# A nanobody against a RelE/ParE family toxin from Marinimicrobia

The site on this toxin posed a problem of mixed chemistry. A largely helical surface offered aliphatic and aromatic side chains for burial, but arginines and several acidic residues surrounded them. A binder had to cover the nonpolar patch while accommodating charges of both signs.

The target was a type II toxin-antitoxin system toxin from a Marinimicrobia bacterium, or possibly one domain of it: MSRKKGDREKQIEDSKMRWLTRYTDWAVKRLRFDEFDEASANEFLLKVKAEILKRFPGREKEYFLIYHRRFARILLKRGIIIELYDSNAIN

The starting binder was a nanobody (VHH): QVQLQESGGGLVAAGGSLRLSCAASGNIDRIYLVGWYRQAPGKERELVASITDDGDTDYADSVKGRFTISRDNAKNTVYLAMASLKPEDTAVYYCAALNRARGFRGYYTEKDYNYWGQGTQVTVSS

This is the structural model for those sequences.
Amino acid sequence: MSRKKGDREKQIEDSKMRWLTRYTDWAVKRLRFDEFDEASANEFLLKVKAEILKRFPGREKEYFLIYHRRFARILLKRGIIIELYDSNAIN
Amino acid sequence: QVQLQESGGGLVAAGGSLRLSCAASGNIDRIYLVGWYRQAPGKERELVASITDDGDTDYADSVKGRFTISRDNAKNTVYLAMASLKPEDTAVYYCAALNRARGFRGYYTEKDYNYWGQGTQVTVSS
């Protein structure tokens, strides 16, 4: 656990967490309501992944477990099928 | 705004069973993890079990093998099946939920949970 958080470092981390909440809320709305085919859905998810991991480097596994699988489930309910695997985690 | 409603508590003899339910409503898309906590009189509140929306579970050592946490995503409900109940299981049981952003940090404690139910009493008699 980091013990070096001053007021500025806490403000930066708090801002990133607020951004993550707003960005993923926005992404869920796009996934529920925008028109997609399989190709455009995959492109959208790749952009979302890149934006999040740019700000949170090294978190690919957490992104897959917490966000990717939820997004895929939202799309599946609309009849849009995307991969549910983390390709880096498969043999 | 997420609301959590517990049910299923009550009085049961030692060795008996109960099933608690935690129904979630509101903006549930944010919820990643649901946990059951308990607080006995004069003791600190402790985590009993937790489950993620992908089904990964965790249990306190004191309940392993006796309690089972599960979820029904269609009903947005998490269950705690309690078997082989002992008097020391007597407590108020609380349902609590953790947002995805907090879980994404990869480290969280009780104070990071965003939503709490009102609690349901479980009393195990000798």
């Amino acid at each position: 656990m980091s013990r070096k958080k001053g007021d500025r470092e806490k403000q930066i981390e708090d801002s990133k967490m607020r951004w993550l909440t707003r960005y993923t809320d926005w992404a869920v709305k796009r996934l529920r309501f925008d028109e997609f085919d399989e190709a455009s859905a995959n492109e959208f998810l790749l952009k979302v992944k890149a934006e999040i991991l740019k700000r949170f480097p090294g978190r690919e596994k957490e992104y897959f477990l917490i966000y990717h699988r939820r997004f895929a489930r939202i799309l599946l309910k609309r009849g849009i099928i995307i991969e549910l695997y983390d390709s880096n985690a498969i043999n | 705004q997420v609301q959590l409603q517990e049910s299923g508590g009550g009085l049961v003899a030692a060795g008996g069973s109960l099933r608690l339910s935690c129904a979630a409503s509101g903006n549930i898309d944010r919820i990643y993890l649901v946990g059951w906590y308990r607080q006995a009189p004069g003791k600190e509140r402790e985590l009993v079990a937790s489950i993620t929306d992908d089904g990964d579970t965790d249990y306190a050592d004191s309940v392993k093998g006796r309690f089972t946490i599960s979820r029904d995503n269609a009903k947005n409900t998490v269950y705690l099946a309690m078997a082989s109940l002992k008097p020391e299981d007597t407590a108020v049981y609380y349902c609590a939920a953790l947002n995805r952003a907090r879980g994404f940090r990869g480290y969280y404690t009780e104070k990071d949970y965003n939503y709490w139910g009102q609690g349901t009493q479980v009393t195990v008699s000798s």

Every structure and binding outcome here was computed, not measured. A script chose the mutations, and each mutant was built on and compared with the best design so far, called the incumbent. Numbering is sequential along each chain and follows no antibody scheme. All mutations were in the binder.

## CDR1 and the target's helical face

L33M changed a CDR1 leucine that had no lasting contact with the target. The mutant ranked about level with the incumbent and was not kept. Met33 made no lasting contact either, which probably explained the indifference.

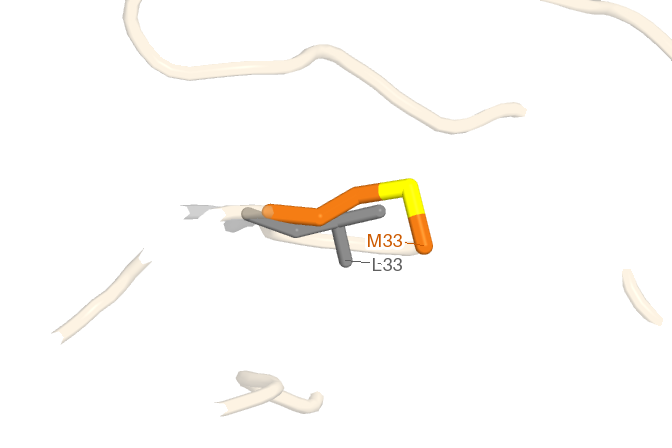
L33M, with no target residue near enough to draw; close-ups show the old side chain in gray, the new one in orange and target residues in blue. These views use one predicted model apiece and draw its polar contacts as dashes; some don't hold up in repeat predictions, and the text doesn't count them.

A101Y enlarged a CDR3 alanine whose backbone hydrogen-bonded to the target's Tyr67. The result was a large predicted loss, and the complex could no longer be modelled reliably. With the backbone so close to the target, there was probably no room for a ring.

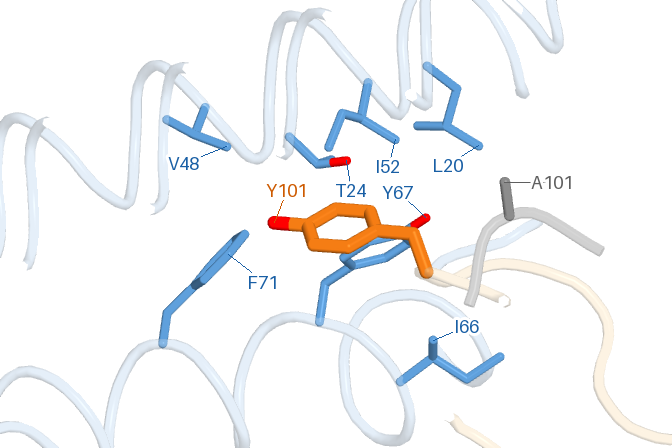
A101Y laid onto the earlier pose, near target residues including Leu20, Ile66 and Tyr67.

D29S replaced the CDR1 aspartate that formed salt bridges with the target's Arg32 and Arg70. It was predicted to weaken binding sharply, and no dependable pose emerged. Serine can hydrogen-bond but carries no charge, so the loss suggested that these arginines needed an acidic partner.

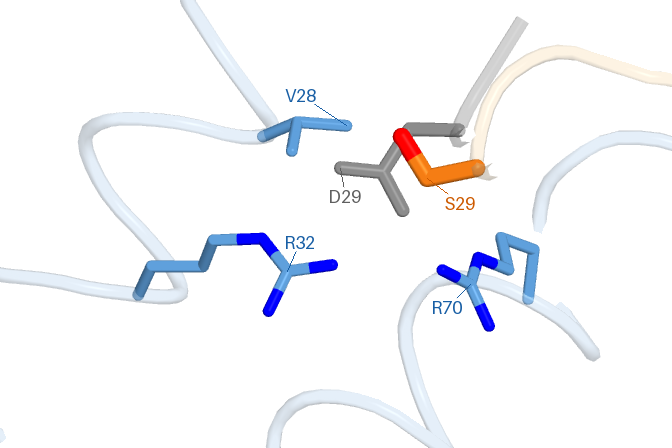
D29S laid onto the earlier pose, with target Val28, Arg32 and Arg70.

D29V and Y32I together replaced that aspartate and a tyrosine resting against the target's Ile66. This mutant ranked far lower, with its placement uncertain. Losing the acid could have been enough, so the effect of Ile32 remained unknown.

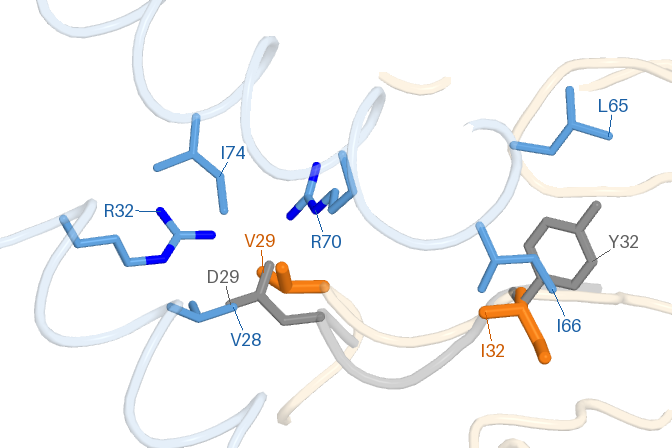
D29V and Y32I laid onto the earlier pose, near target residues including Arg32, Ile66 and Arg70.

## CDR3 and the nonpolar patch

R102A and F104M came as a pair. Arg102 had no persistent target contact, while Phe104 lay among the target's Leu20, Ile52, Phe56, Arg59, Glu62, Tyr63 and Tyr67. The pair gave a large predicted gain and became the incumbent. Ala102 grazed the target's Met17. Met104 gave up Ile52, reached Ile66 and made a backbone hydrogen bond to Arg59, while retaining the other neighbours. Flexible methionine may have fitted better than a rigid ring, or removing Arg102 may have eased repulsion from a basic target; this mutant could not separate the two.

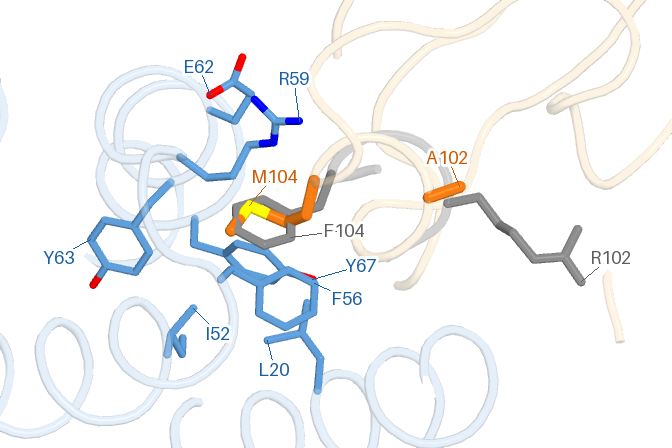
F104M and R102A, with target residues including Leu20, Phe56, Tyr63 and Tyr67.

N99H altered a CDR3 asparagine that did not consistently reach the target. Predicted binding was essentially unchanged, and the incumbent stayed. His99 likewise remained out of contact.

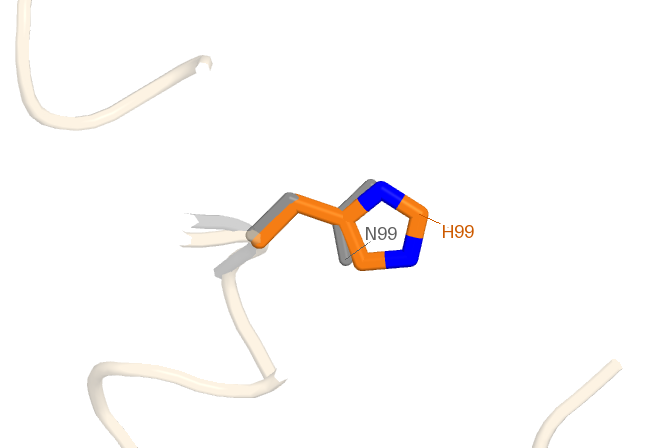
N99H, with no target residue close enough to draw.

## The charged rim

D29W and G106I replaced Asp29, now bridged to the target's Arg70, and a CDR3 glycine that brushed the target's Arg59 and Glu62. The mutant ranked far lower and yielded no trustworthy complex. Either the missing acid or the added bulk could have been responsible.

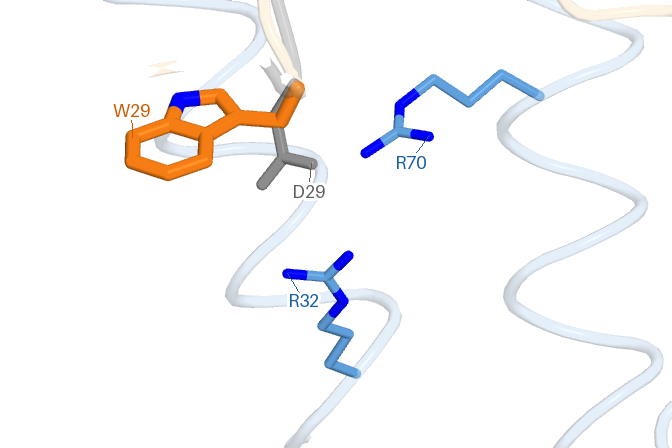
D29W laid onto the earlier pose, with target Arg32 and Arg70.

T52Q and G106W changed a CDR2 threonine lightly touching the target's Arg69, along with the same glycine. A large predicted loss followed, again without a reliable pose. Tryptophan may have crowded the space beside Arg59 and Glu62, although Gln52 could also have contributed.

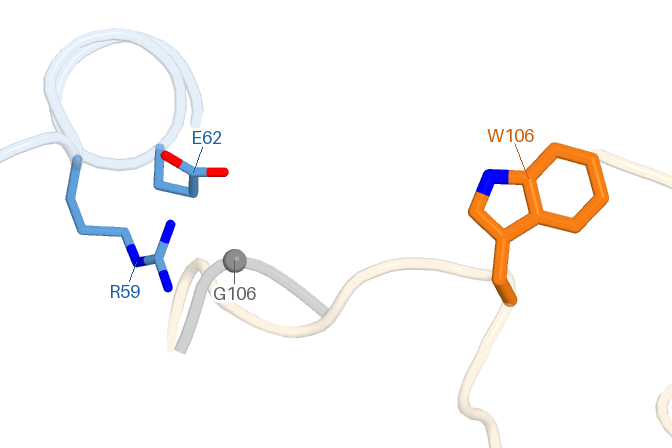
G106W laid onto the earlier pose, with target Arg59 and Glu62.

D29E lengthened the acid paired with the target's Arg70, while Y108R replaced a CDR3 tyrosine without lasting contacts. Together they were predicted to strengthen binding, and both were carried forward. Glu29 formed salt bridges with Arg32 as well as Arg70, whereas Arg108 stayed clear of the target. The longer reach of glutamate was a plausible explanation, but neither mutation was tested alone.

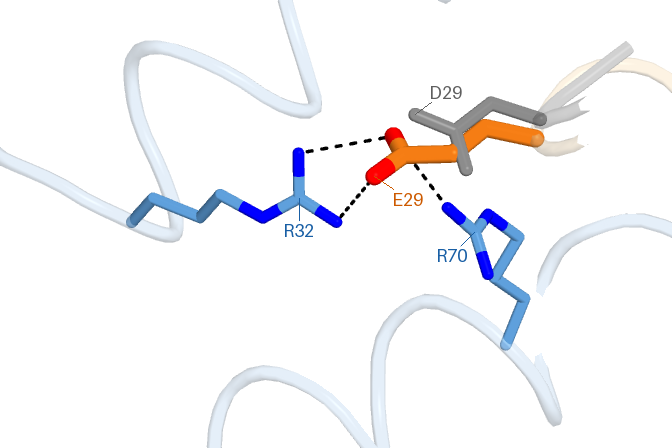
D29E, with target Arg32 and Arg70.

Y107R replaced the neighbouring tyrosine, which also lacked a persistent target contact. The mutant ranked higher and became the incumbent. Arg107 formed no lasting contact of its own, and the binder's Arg105 lost its packing against the target's Met17. The contacts did not explain the gain.

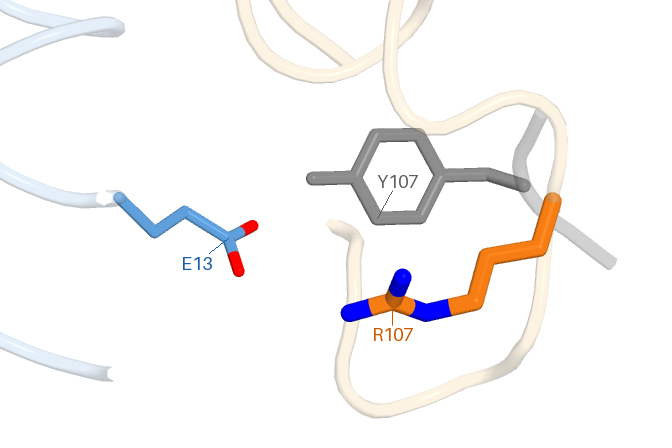
Y107R, with target Glu13.

D54S and G106R changed a CDR2 aspartate, which lay against the target's Arg69 and formed salt bridges with it and Arg73, and the glycine beside Arg59 and Glu62. They were predicted to weaken binding greatly. Ser54 managed only a hydrogen bond to Arg73, and Arg106 brought positive charge close to Arg59. The binder's Arg105 regained the target's Met17 but lost a salt bridge to Glu13. Both mutations looked electrostatically unfavorable, and their shares of the loss were unresolved.

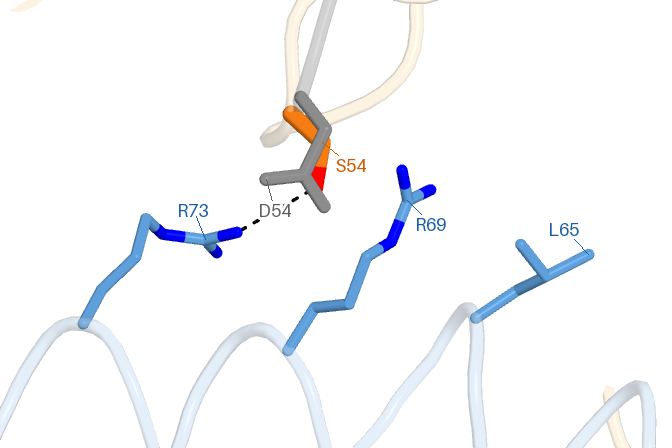
D54S, with target Leu65, Arg69 and Arg73.

## The centre of the site

R100Y replaced a CDR3 arginine that lay along the target's Ile66, Tyr67 and Arg70 and hydrogen-bonded to the Ile66 backbone, with its charge near Arg70 and Arg73. The mutant ranked lower. Tyr100 kept the packing and removed the like-charge pairing, and the binder's Glu29 gained a backbone hydrogen bond to Arg70, but the bond to Ile66 disappeared. That bond may have been worth more than the repulsion cost.

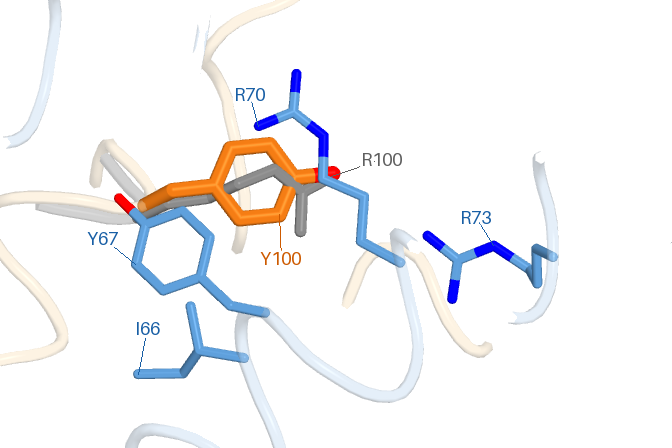
R100Y, with target Ile66, Tyr67, Arg70 and Arg73.

R100Y was next combined with M104F, which restored phenylalanine where methionine sat in the nonpolar patch and bonded through its backbone to the target's Arg59. This too was a predicted loss. Tyr100 behaved as before, and Phe104 recovered Ile52 but lacked the Ile66 contact and the Arg59 hydrogen bond. Elsewhere, the binder's Glu29 bonded to Arg70, Asp53 met Arg73 and Arg105 met Met17. Because R100Y had already lost on its own, the result said little about phenylalanine except that it offered no rescue.

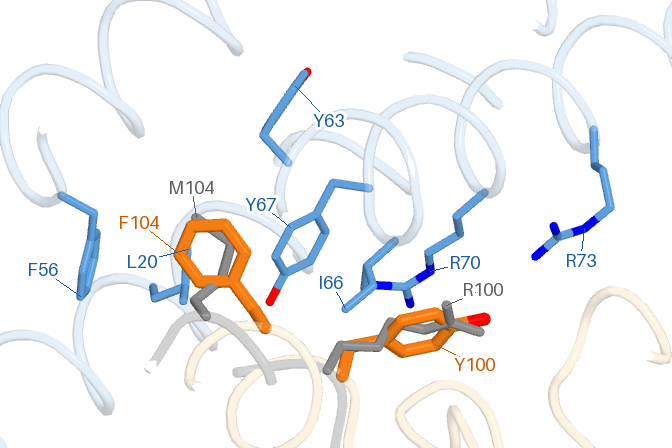
M104F and R100Y, with target residues including Leu20, Phe56, Ile66, Tyr67 and Arg70.

R30S and A101I altered a CDR1 arginine that leaned on the target's Thr21 and paired with Asp25, and the alanine that now touched Leu20 while bonding to Tyr67. The mutant ranked far lower. Ser30 lost hold of the target. Ile101 touched Met17, Leu20 and Thr21 but no longer made the Tyr67 hydrogen bond, and the binder's Arg105 also reached Met17. The extra nonpolar contact apparently failed to repay the lost polar links.

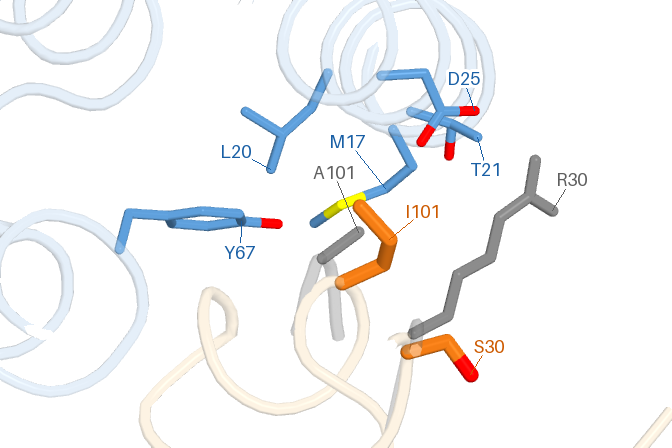
A101I and R30S, with target Met17, Leu20, Thr21, Asp25 and Tyr67.

## The edges near Asp25, Arg59 and Glu13

R30Y and G106Y put tyrosines in place of the arginine paired with the target's Asp25 and the glycine skimming Arg59 and Glu62. The predicted loss was large, and the binder shifted position. Tyr30 only grazed Asp25, while Tyr106 lay against Arg59 and hydrogen-bonded to the backbone of the target's Pro57. The binder's Asp56 lost its salt bridge to Arg69, and its Arg100 moved away from Arg73. The new contacts seemed to come at the expense of the original fit.

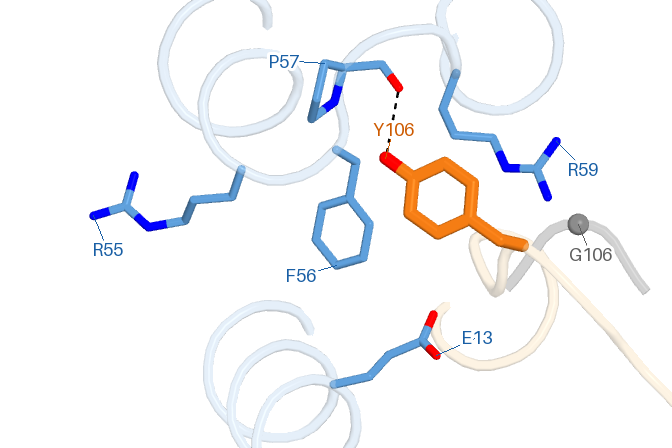
G106Y, with the old binder laid onto the new pose, near target residues including Phe56, Pro57 and Arg59.

G106F changed only the glycine next to the target's Arg59 and Glu62. It was predicted to weaken binding severely. Phe106 made just a glancing contact with Arg59, so this position alone could cause a large loss. As every replacement tried here was much larger and appeared in a losing mutant, the loop probably depended on glycine's small size or backbone freedom.

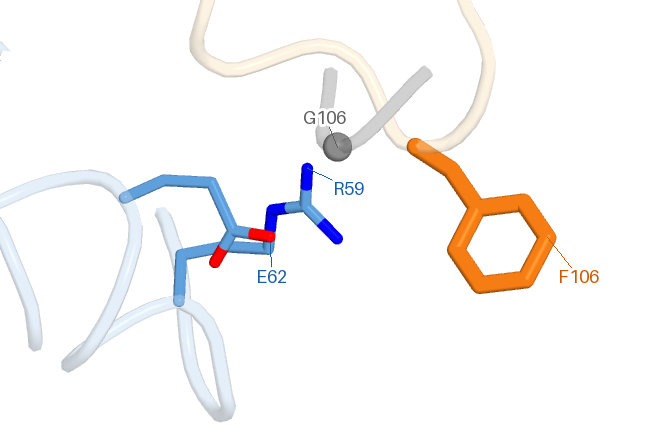
G106F, with target Arg59 and Glu62.

Y32K and R105K replaced the tyrosine against the target's Ile66 and the arginine that formed a salt bridge with Glu13 and a backbone hydrogen bond with Arg59. The mutant ranked far lower and could not be placed with confidence. Lys32 would have put a charge beside a nonpolar residue, and Lys105 may have been a poorer partner for Glu13.

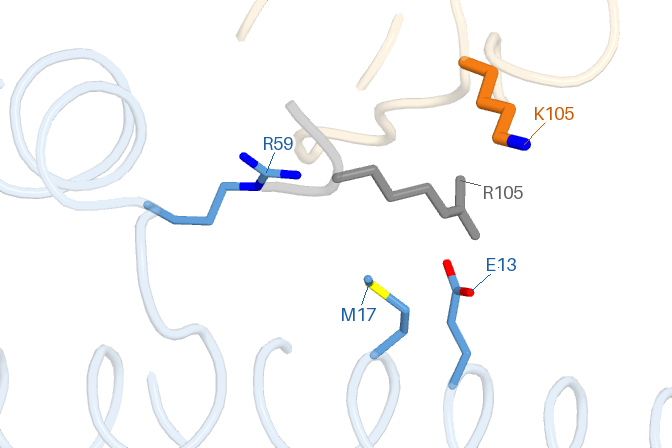
R105K laid onto the earlier pose, with target Glu13, Met17 and Arg59.

G103Q and R105K changed a CDR3 glycine lightly touching the target's Glu62 and Ile66, plus the same arginine. The outcome was a large predicted loss. Gln103 settled against Ile66, and the binder's Glu29 gained a backbone hydrogen bond to Arg70. Lys105 touched Glu13 and Met17 and kept the Arg59 bond, but formed no salt bridge. That missing bridge or strain from replacing glycine could have explained the result.

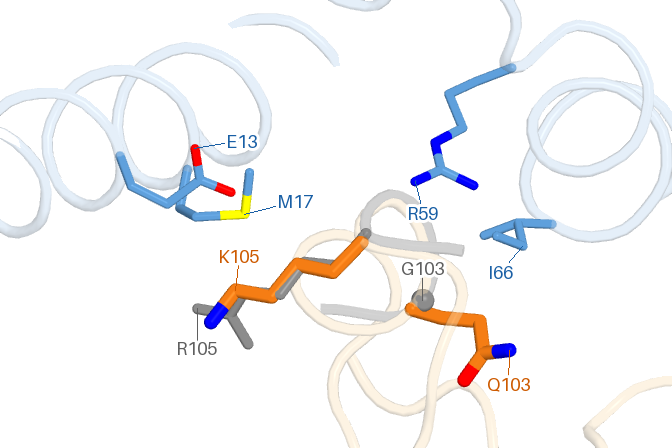
R105K and G103Q, with target Glu13, Met17, Arg59 and Ile66.

## The whole interface

The best design carried D29E, R102A, F104M, Y107R and Y108R. It ranked far higher than the start, and its interface was predicted with confidence: QVQLQESGGGLVAAGGSLRLSCAASGNIERIYLVGWYRQAPGKERELVASITDDGDTDYADSVKGRFTISRDNAKNTVYLAMASLKPEDTAVYYCAALNRAAGMRGRRTEKDYNYWGQGTQVTVSS

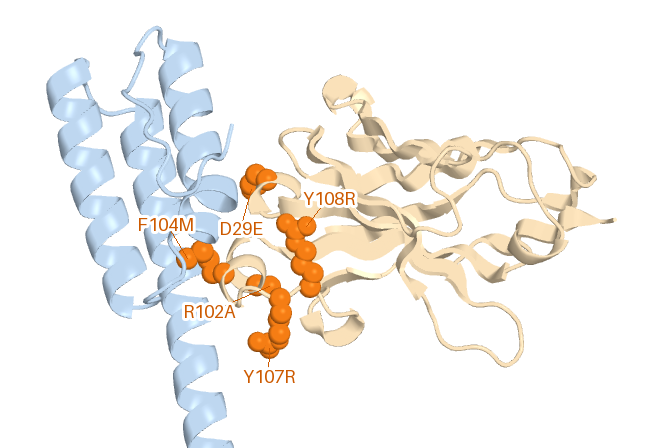
The final complex, with the target in pale blue, the binder in pale orange and side chains that differ from the start as orange spheres.

At the centre, the predictions favored a compact CDR3. Met104, introduced together with Ala102, occupied the target patch around Leu20, Phe56, Tyr63, Ile66 and Tyr67. Small Ala101 allowed a backbone bond to Tyr67, while Arg100 bonded to the Ile66 backbone and outranked tyrosine despite nearby positive charges. The binder's Tyr32 also covered Ile66.

Around the rim, they favored matched charges: the binder's Asp53, Asp54 and Asp56 facing the target's Arg69 and Arg73, Arg30 facing Asp25, and Arg105 facing Glu13. They also favored an acid at binder position 29, near the target's Arg32 and Arg70, although those salt bridges were not consistently present in the final model. Arginine at binder position 107 was preferred to tyrosine for reasons the contacts left unclear.

The clearest predicted liabilities, each shown by a single mutation, were a ring at binder position 101 or 106 and loss of the charge at position 29. Replacing Arg30, Tyr32, Asp54, Gly103 or Arg105 also looked risky, but that evidence came only from paired mutations.